Side-chain swaps in a minibinder against a Cytobacillus DUF3055 domain-containing protein

Target sequence: MKFLNQMYDDLEDVHARFVGFSSSITRYDFAIFAVPFFTKPLVVCLQTSCSTLLDIKDLDDRHYLQKAFQIESNEQTAELIQFFKLELNK

Starting binder sequence: GIEEVLKEILQEIANAKGLSEEAKEKLAAIAVNIAAIISERLEEKGFSDEDEDRAKKTLRKVIKILIKLAKKREKQ

Folding the sequences together gives this model.
Amino acid sequence: MKFLNQMYDDLEDVHARFVGFSSSITRYDFAIFAVPFFTKPLVVCLQTSCSTLLDIKDLDDRHYLQKAFQIESNEQTAELIQFFKLELNK
Amino acid sequence: GIEEVLKEILQEIANAKGLSEEAKEKLAAIAVNIAAIISERLEEKGFSDEDEDRAKKTLRKVIKILIKLAKKREKQ
């Protein structure tokens, strides 16, 4: 199991999960927010400062992820897809 | 509006203690991006006073959580 730091922080109807892992390529730390105002989880990458609304269905669109997180590396994109398949399925 | 709340948040980030200048720059960029996402969501829902109020509260809550996280990360 990669390093997972799962901490919850709730302000009324906003629920946040903080998750991260290291790979041989990079380190990712995300804040994932579930908020009634959004239709999909809001995902914030703490390393790149990029954020987007991201659902499990979006993972089928490689270009969406690359645009949303401003990633040019196919290797990083593949890592993110596998990571998010696990995290957004919860 | 959302712009006014964003302005308040950017000031709070700039004046925050326990954050490096690099962390402040990252948080500011995150805040701008999240405000844009929220503004787009408002356009989808239509602009009622209730929707705008919920959007403002959402932005404040999300950024408050992120500032707290950033401060913890600076301490390790």
């Amino acid at each position: 199991m990669k390093f997972l730091n799962q901490m919850y922080d709730d302000l009324e109807d906003v629920h946040a999960r903080f998750v991260g892992f290291s790979s041989s390529i990079t380190r990712y730390d995300f804040a994932i927010f579930a908020v009634p105002f959004f239709t999909k989880p809001l995902v914030v990458c703490l390393q790149t400062s990029c954020s987007t609304l991201l659902d499990i269905k979006d993972l089928d669109d490689r270009h969406y992820l690359q645009k949303a997180f401003q990633i040019e590396s196919n290797e990083q994109t593949a890592e993110l897809i596998q990571f998010f398949k696990l995290e957004l399925n919860k | 509006g959302i712009e006014e709340v964003l302005k308040e948040i950017l000031q709070e980030i700039a004046n925050a203690k326990g954050l490096s200048e690099e962390a402040k720059e990252k948080l500011a960029a995150i805040a701008v991006n999240i405000a844009a996402i929220i503004s787009e969501r408002l356009e989808e829902k239509g602009f009622s006073d209730e929707d705008e109020d919920r959007a403002k509260k959402t932005l404040r809550k999300v950024i408050k959580i992120l500032i707290k996280l950033a401060k913890k990360r600076e301490k390790q």

The site on this DUF3055 protein is a largely hydrophobic face of strands and loops. The binder's second helix lies along target L42, V44 and S49 to L53, and its third crosses V14, A16, F18, F33 and L46. Both meet the loop bearing F37 and F38, while acidic E12 and D13 sit at one edge. All structures and effects on binding here are computed, not measured.

Step 1 swaps binder L66 for alanine, and the complex is predicted to be looser than with the starting design. L66 rests against target F33, whereas the variant has no reliable pose. A methyl group probably cannot replace leucine against that ring, though the binder's own fold could also suffer.

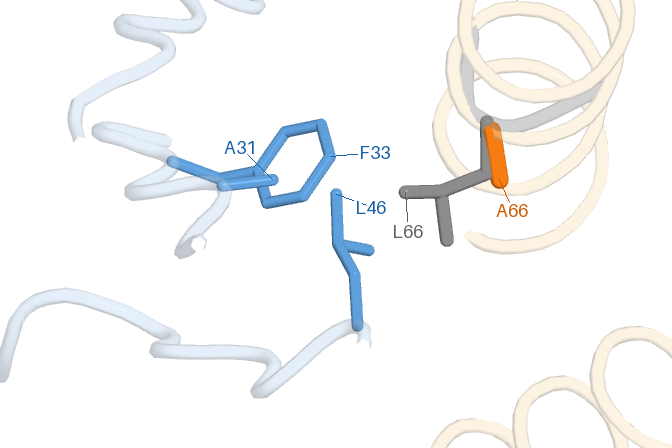
L66A laid onto the earlier design's pose near target A31, F33 and L46, with the old side chain gray, the new one orange and target residues blue. These views use one predicted model apiece and draw its polar contacts as dashes; some don't hold up in repeat predictions, and the text doesn't count them.

Step 2 tries A55L, which shows a predicted loss of affinity against the starting design, still the running best. Binder A55 sits against target F37, and with leucine the complex cannot be modelled with confidence. There may be too little room beside the ring for a bulky side chain.

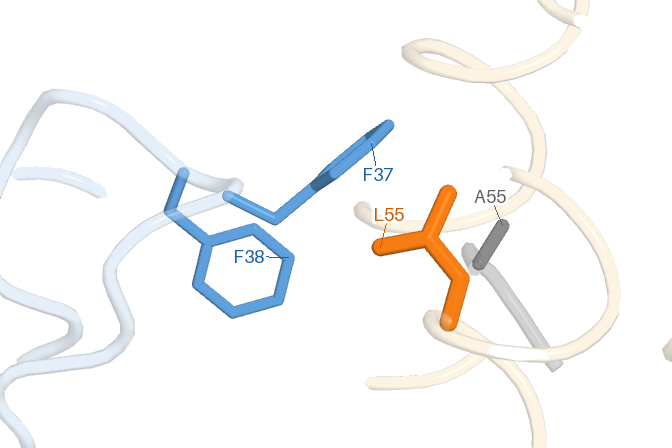
A55L beside target F37 and F38.

Step 3, K26S, gives a predicted affinity gain. The binder's lysine only grazes target L46, Q47 and S49, while serine hydrogen-bonds to S49. A short polar group seems to suit this edge better than a long, flexible, charged one. K26S joins the running best.

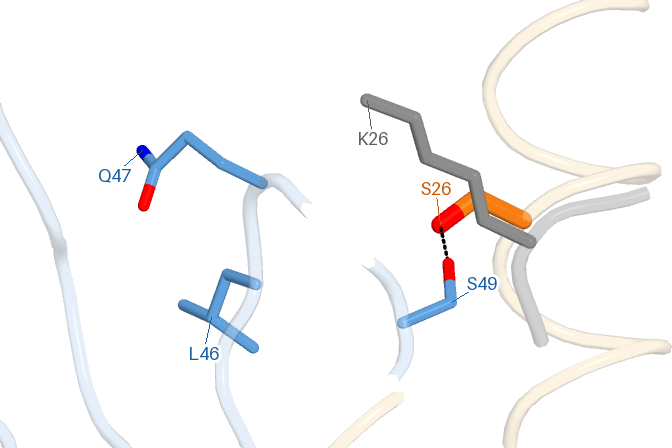
K26S near target L46, Q47 and S49.

Step 4 makes T58V, and the complex is likely tighter than with the running best. Binder T58 touches target V35 and F38; valine keeps both and adds F37. Replacing a hydroxyl with a methyl plausibly suits these nonpolar neighbors. Binder R54 also gains a salt bridge to target E12, which may contribute. The swap is kept.

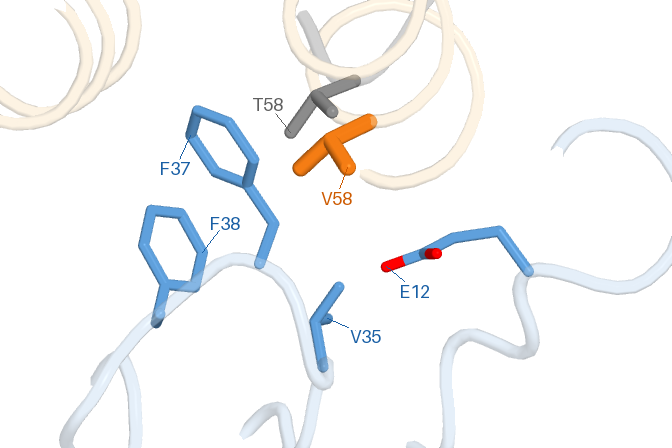
T58V among target E12, V35, F37 and F38.

Step 5 tries A29Q, with essentially no change in predicted affinity. Glutamine lies against target S49, which the binder's alanine hardly reaches, but the salt bridge from binder R54 to target E12 disappears. The two changes may offset each other. A29 stays.

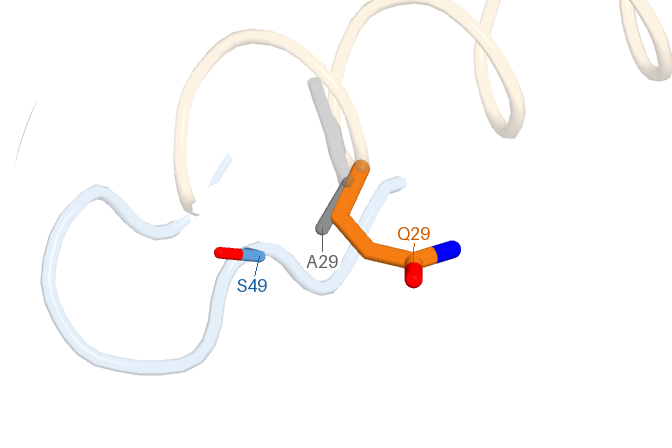
A29Q next to target S49.

Step 6, V62I, gives predicted parity. Binder V62 contacts target F33, and the larger isoleucine also reaches F38. Elsewhere, binder N33 loses a hydrogen bond to the backbone of target S49. Either branched hydrophobic residue appears to fit, and valine remains.

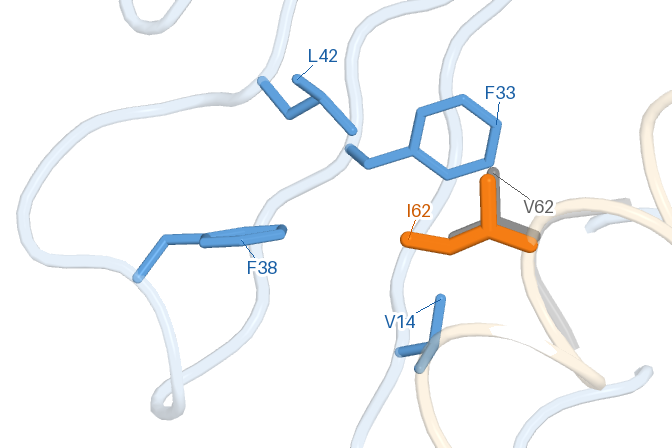
V62I among target V14, F33, F38 and L42.

Step 7 makes I30M, and the complex is expected to be tighter than with the running best. Methionine keeps isoleucine's contacts with target V44 and S49 and extends to L46, so its longer, flexible chain probably covers this patch more fully. Binder S26 now hydrogen-bonds to target S49 through backbone, in place of the earlier bond. I30M is carried forward.

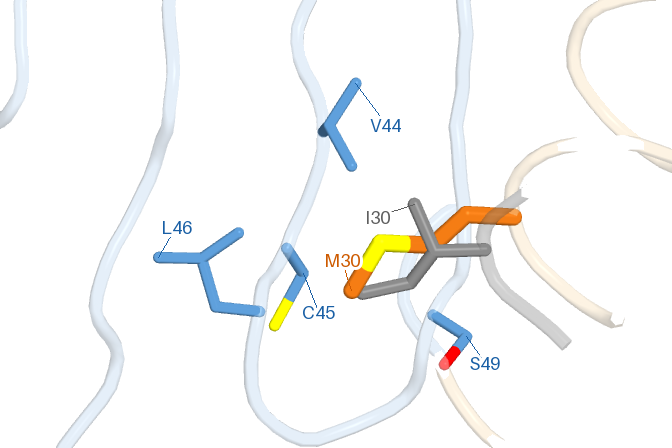
I30M near target V44, C45, L46 and S49.

Step 8 tries K61A, which leaves predicted affinity about level with the running best. Binder K61, paired with target D13 at the start, by now hydrogen-bonds to the backbone of E12 and leans on V14. Alanine keeps only the V14 contact, and binder I37 slips off target F38. The lysine's polar bond seems worth little, perhaps because water competes for it. The swap is set aside.

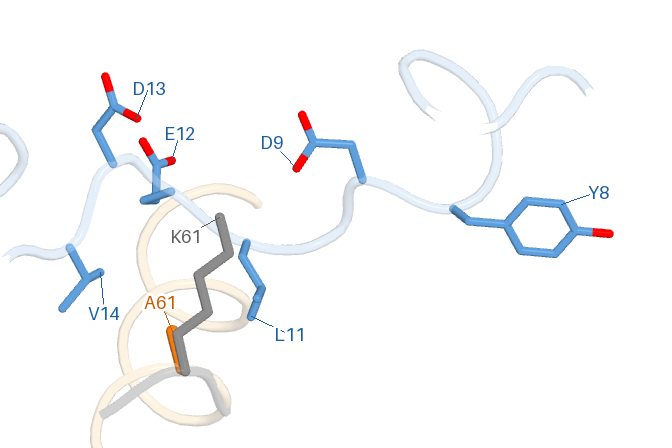
K61A near target Y8, D9 and L11 to V14.

Step 9, I34T, also gives predicted parity. Binder I34 lies against target L42, whereas threonine hydrogen-bonds to S51, and binder V62 picks up a contact with L42. The position seems to straddle nonpolar and polar surface, so either chemistry finds a partner. I34 stays.

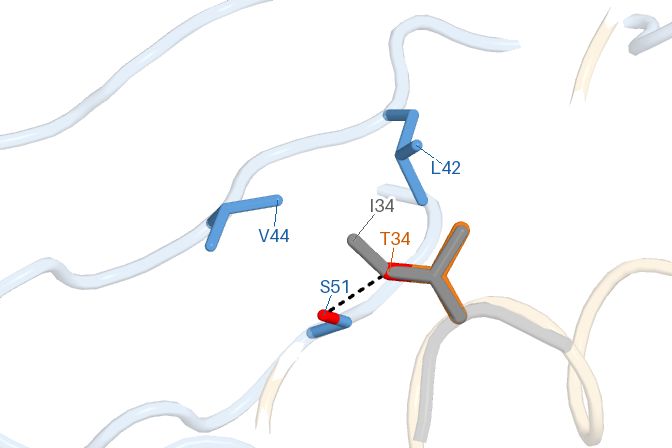
I34T among target L42, V44 and S51.

Step 10 makes A55S, and the modelled complex is about as tight as with the running best. Serine touches target F37 as alanine does. Around it, binder R54 gains F37 and R73 gains L46, while I37 loses F38, and I38 and V58 lose F37. Together with A55L, this suggests that size matters more than polarity here. Alanine is retained.

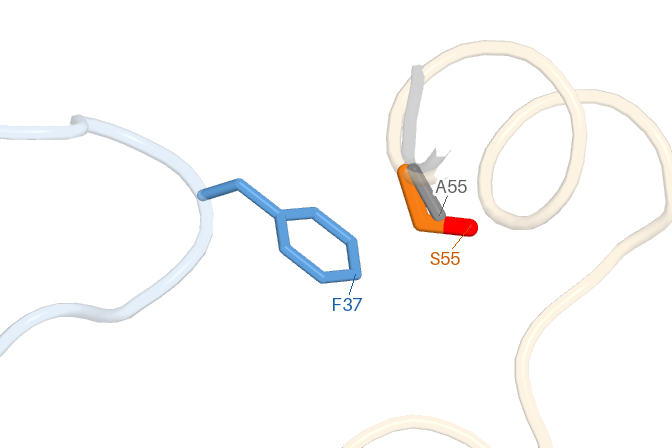
A55S beside target F37.

Step 11 tries K61M, with no real change in predicted affinity. Methionine gives up the lysine's hold on target E12 and V14 and finds no lasting partner, while binder R73 comes against target L46. As with K61A, this side chain appears to contribute little. K61 remains.

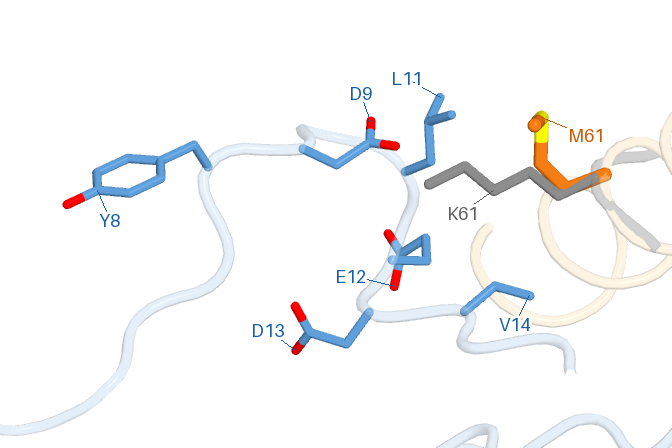
K61M near target Y8, D9 and L11 to V14.

Step 12, I37P, gives predicted parity. Binder I37 touches target F38, L42, S51 and L53, and proline keeps only L53. Binder I38 also loses target F37, while N33 gains a backbone hydrogen bond to S51 and I34 reaches V44. Those gains might compensate, but the contacts do not readily explain the result, and proline usually strains a helix. The swap is not kept.

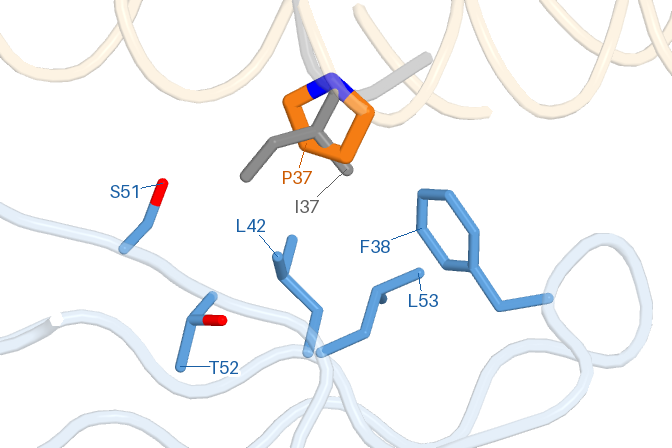
I37P near target F38, L42, S51, T52 and L53.

Step 13 makes L69Y, and the complex is likely tighter than with the running best. Tyrosine meets the same target residues as leucine, F18 and L46, and binder I34 gains a contact with target V44. The broad aromatic ring may cover F18 and L46 better, although the unchanged partners leave that uncertain. L69Y joins the running best.

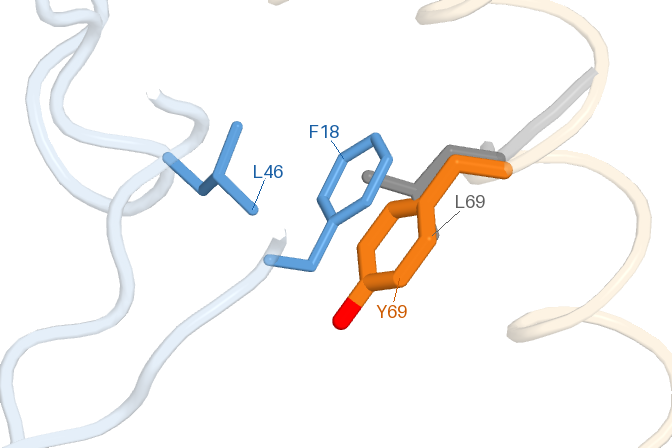
L69Y against target F18 and L46.

Step 14 tries K57R, and predicted affinity is essentially unchanged. Binder K57 has no persistent contact with the target, while arginine lies along E12 and forms a salt bridge with it. An ion pair at this edge may barely repay the cost of shedding water. K57 stays.

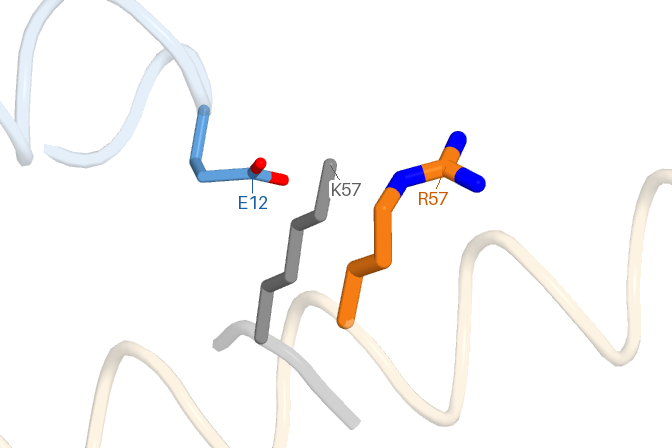
K57R beside target E12.

Step 15, M30V, gives a predicted affinity loss. Valine still touches target V44 and S49 but falls short of L46. Binder I34 also loses target V44, and I37 loses F38. Both isoleucine and valine miss L46 and fare worse than methionine, which points to reach as the useful property. M30 is retained.

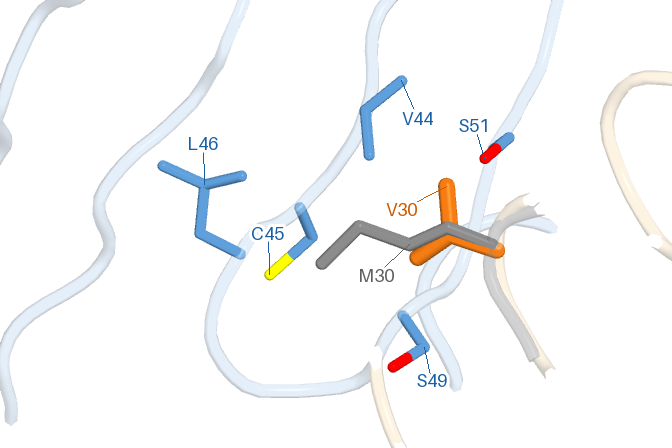
M30V near target V44, C45, L46, S49 and S51.

Step 16 makes N33H, and the complex is likely no different in strength from the running best. Binder N33 hydrogen-bonds to the backbone of target S49; histidine bonds to the backbone of S51 instead and rests on C50 and S51. Binder I34 loses target V44 and I37 loses T52. This looks like an even trade along the strand, and N33 stays.

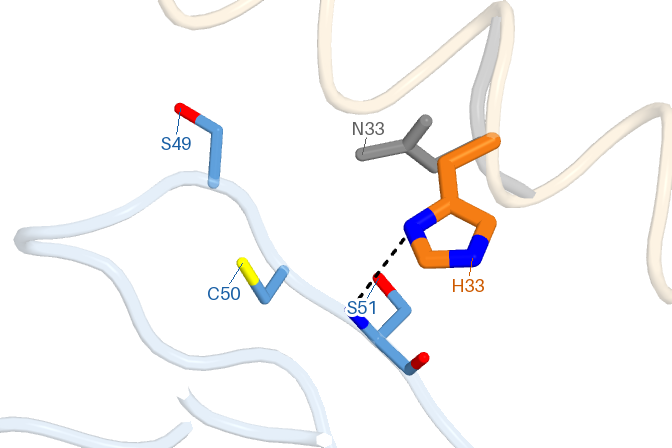
N33H along target S49, C50 and S51.

The best design overall carries K26S, I30M, T58V and L69Y. It is predicted to bind far better than the start, with a confidently modelled interface.

Final binder sequence: GIEEVLKEILQEIANAKGLSEEAKESLAAMAVNIAAIISERLEEKGFSDEDEDRAKKVLRKVIKILIKYAKKREKQ

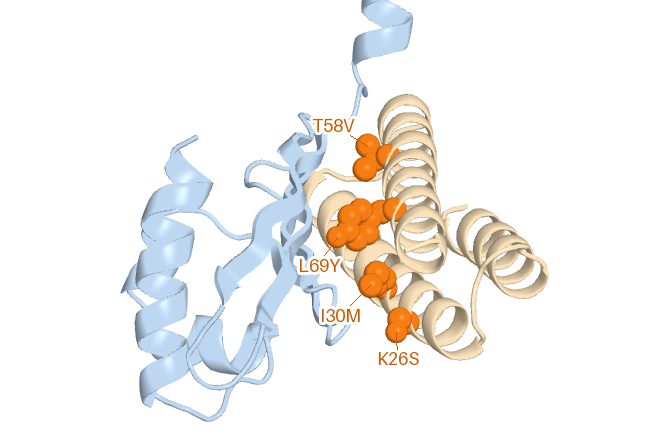
The whole final complex, with the target pale blue, the binder pale orange and the side chains that differ from the start as orange spheres.

The predictions favor close hydrophobic coverage of this target, with each side chain sized to its place. On the binder's third helix, that means valine over threonine at 58 against target V35, F37 and F38, valine or isoleucine at 62 and leucine at 66 against F33, and tyrosine at 69 against F18 and L46. On the second helix, they favor a long, flexible nonpolar residue at 30 that spans target V44 and L46, and a small polar one at 26 beside S49. Binder I38, R41, L42 and K45 around target F37, and I65 over A16, F18 and F33, also line the interface, though no swap tests them.

The changes to avoid are bulk at binder position 55, where alanine or serine fits beside target F37, and shortening at 30 or 66. Positions 29, 33, 34 and 37 tolerate the swaps tried without benefit, though the proline at 37 deserves caution. Adding a salt bridge from 57 to target E12, or removing the charge at 61, makes little difference to predicted binding, so the better prospects lie in fitting the target's aromatic and aliphatic surface.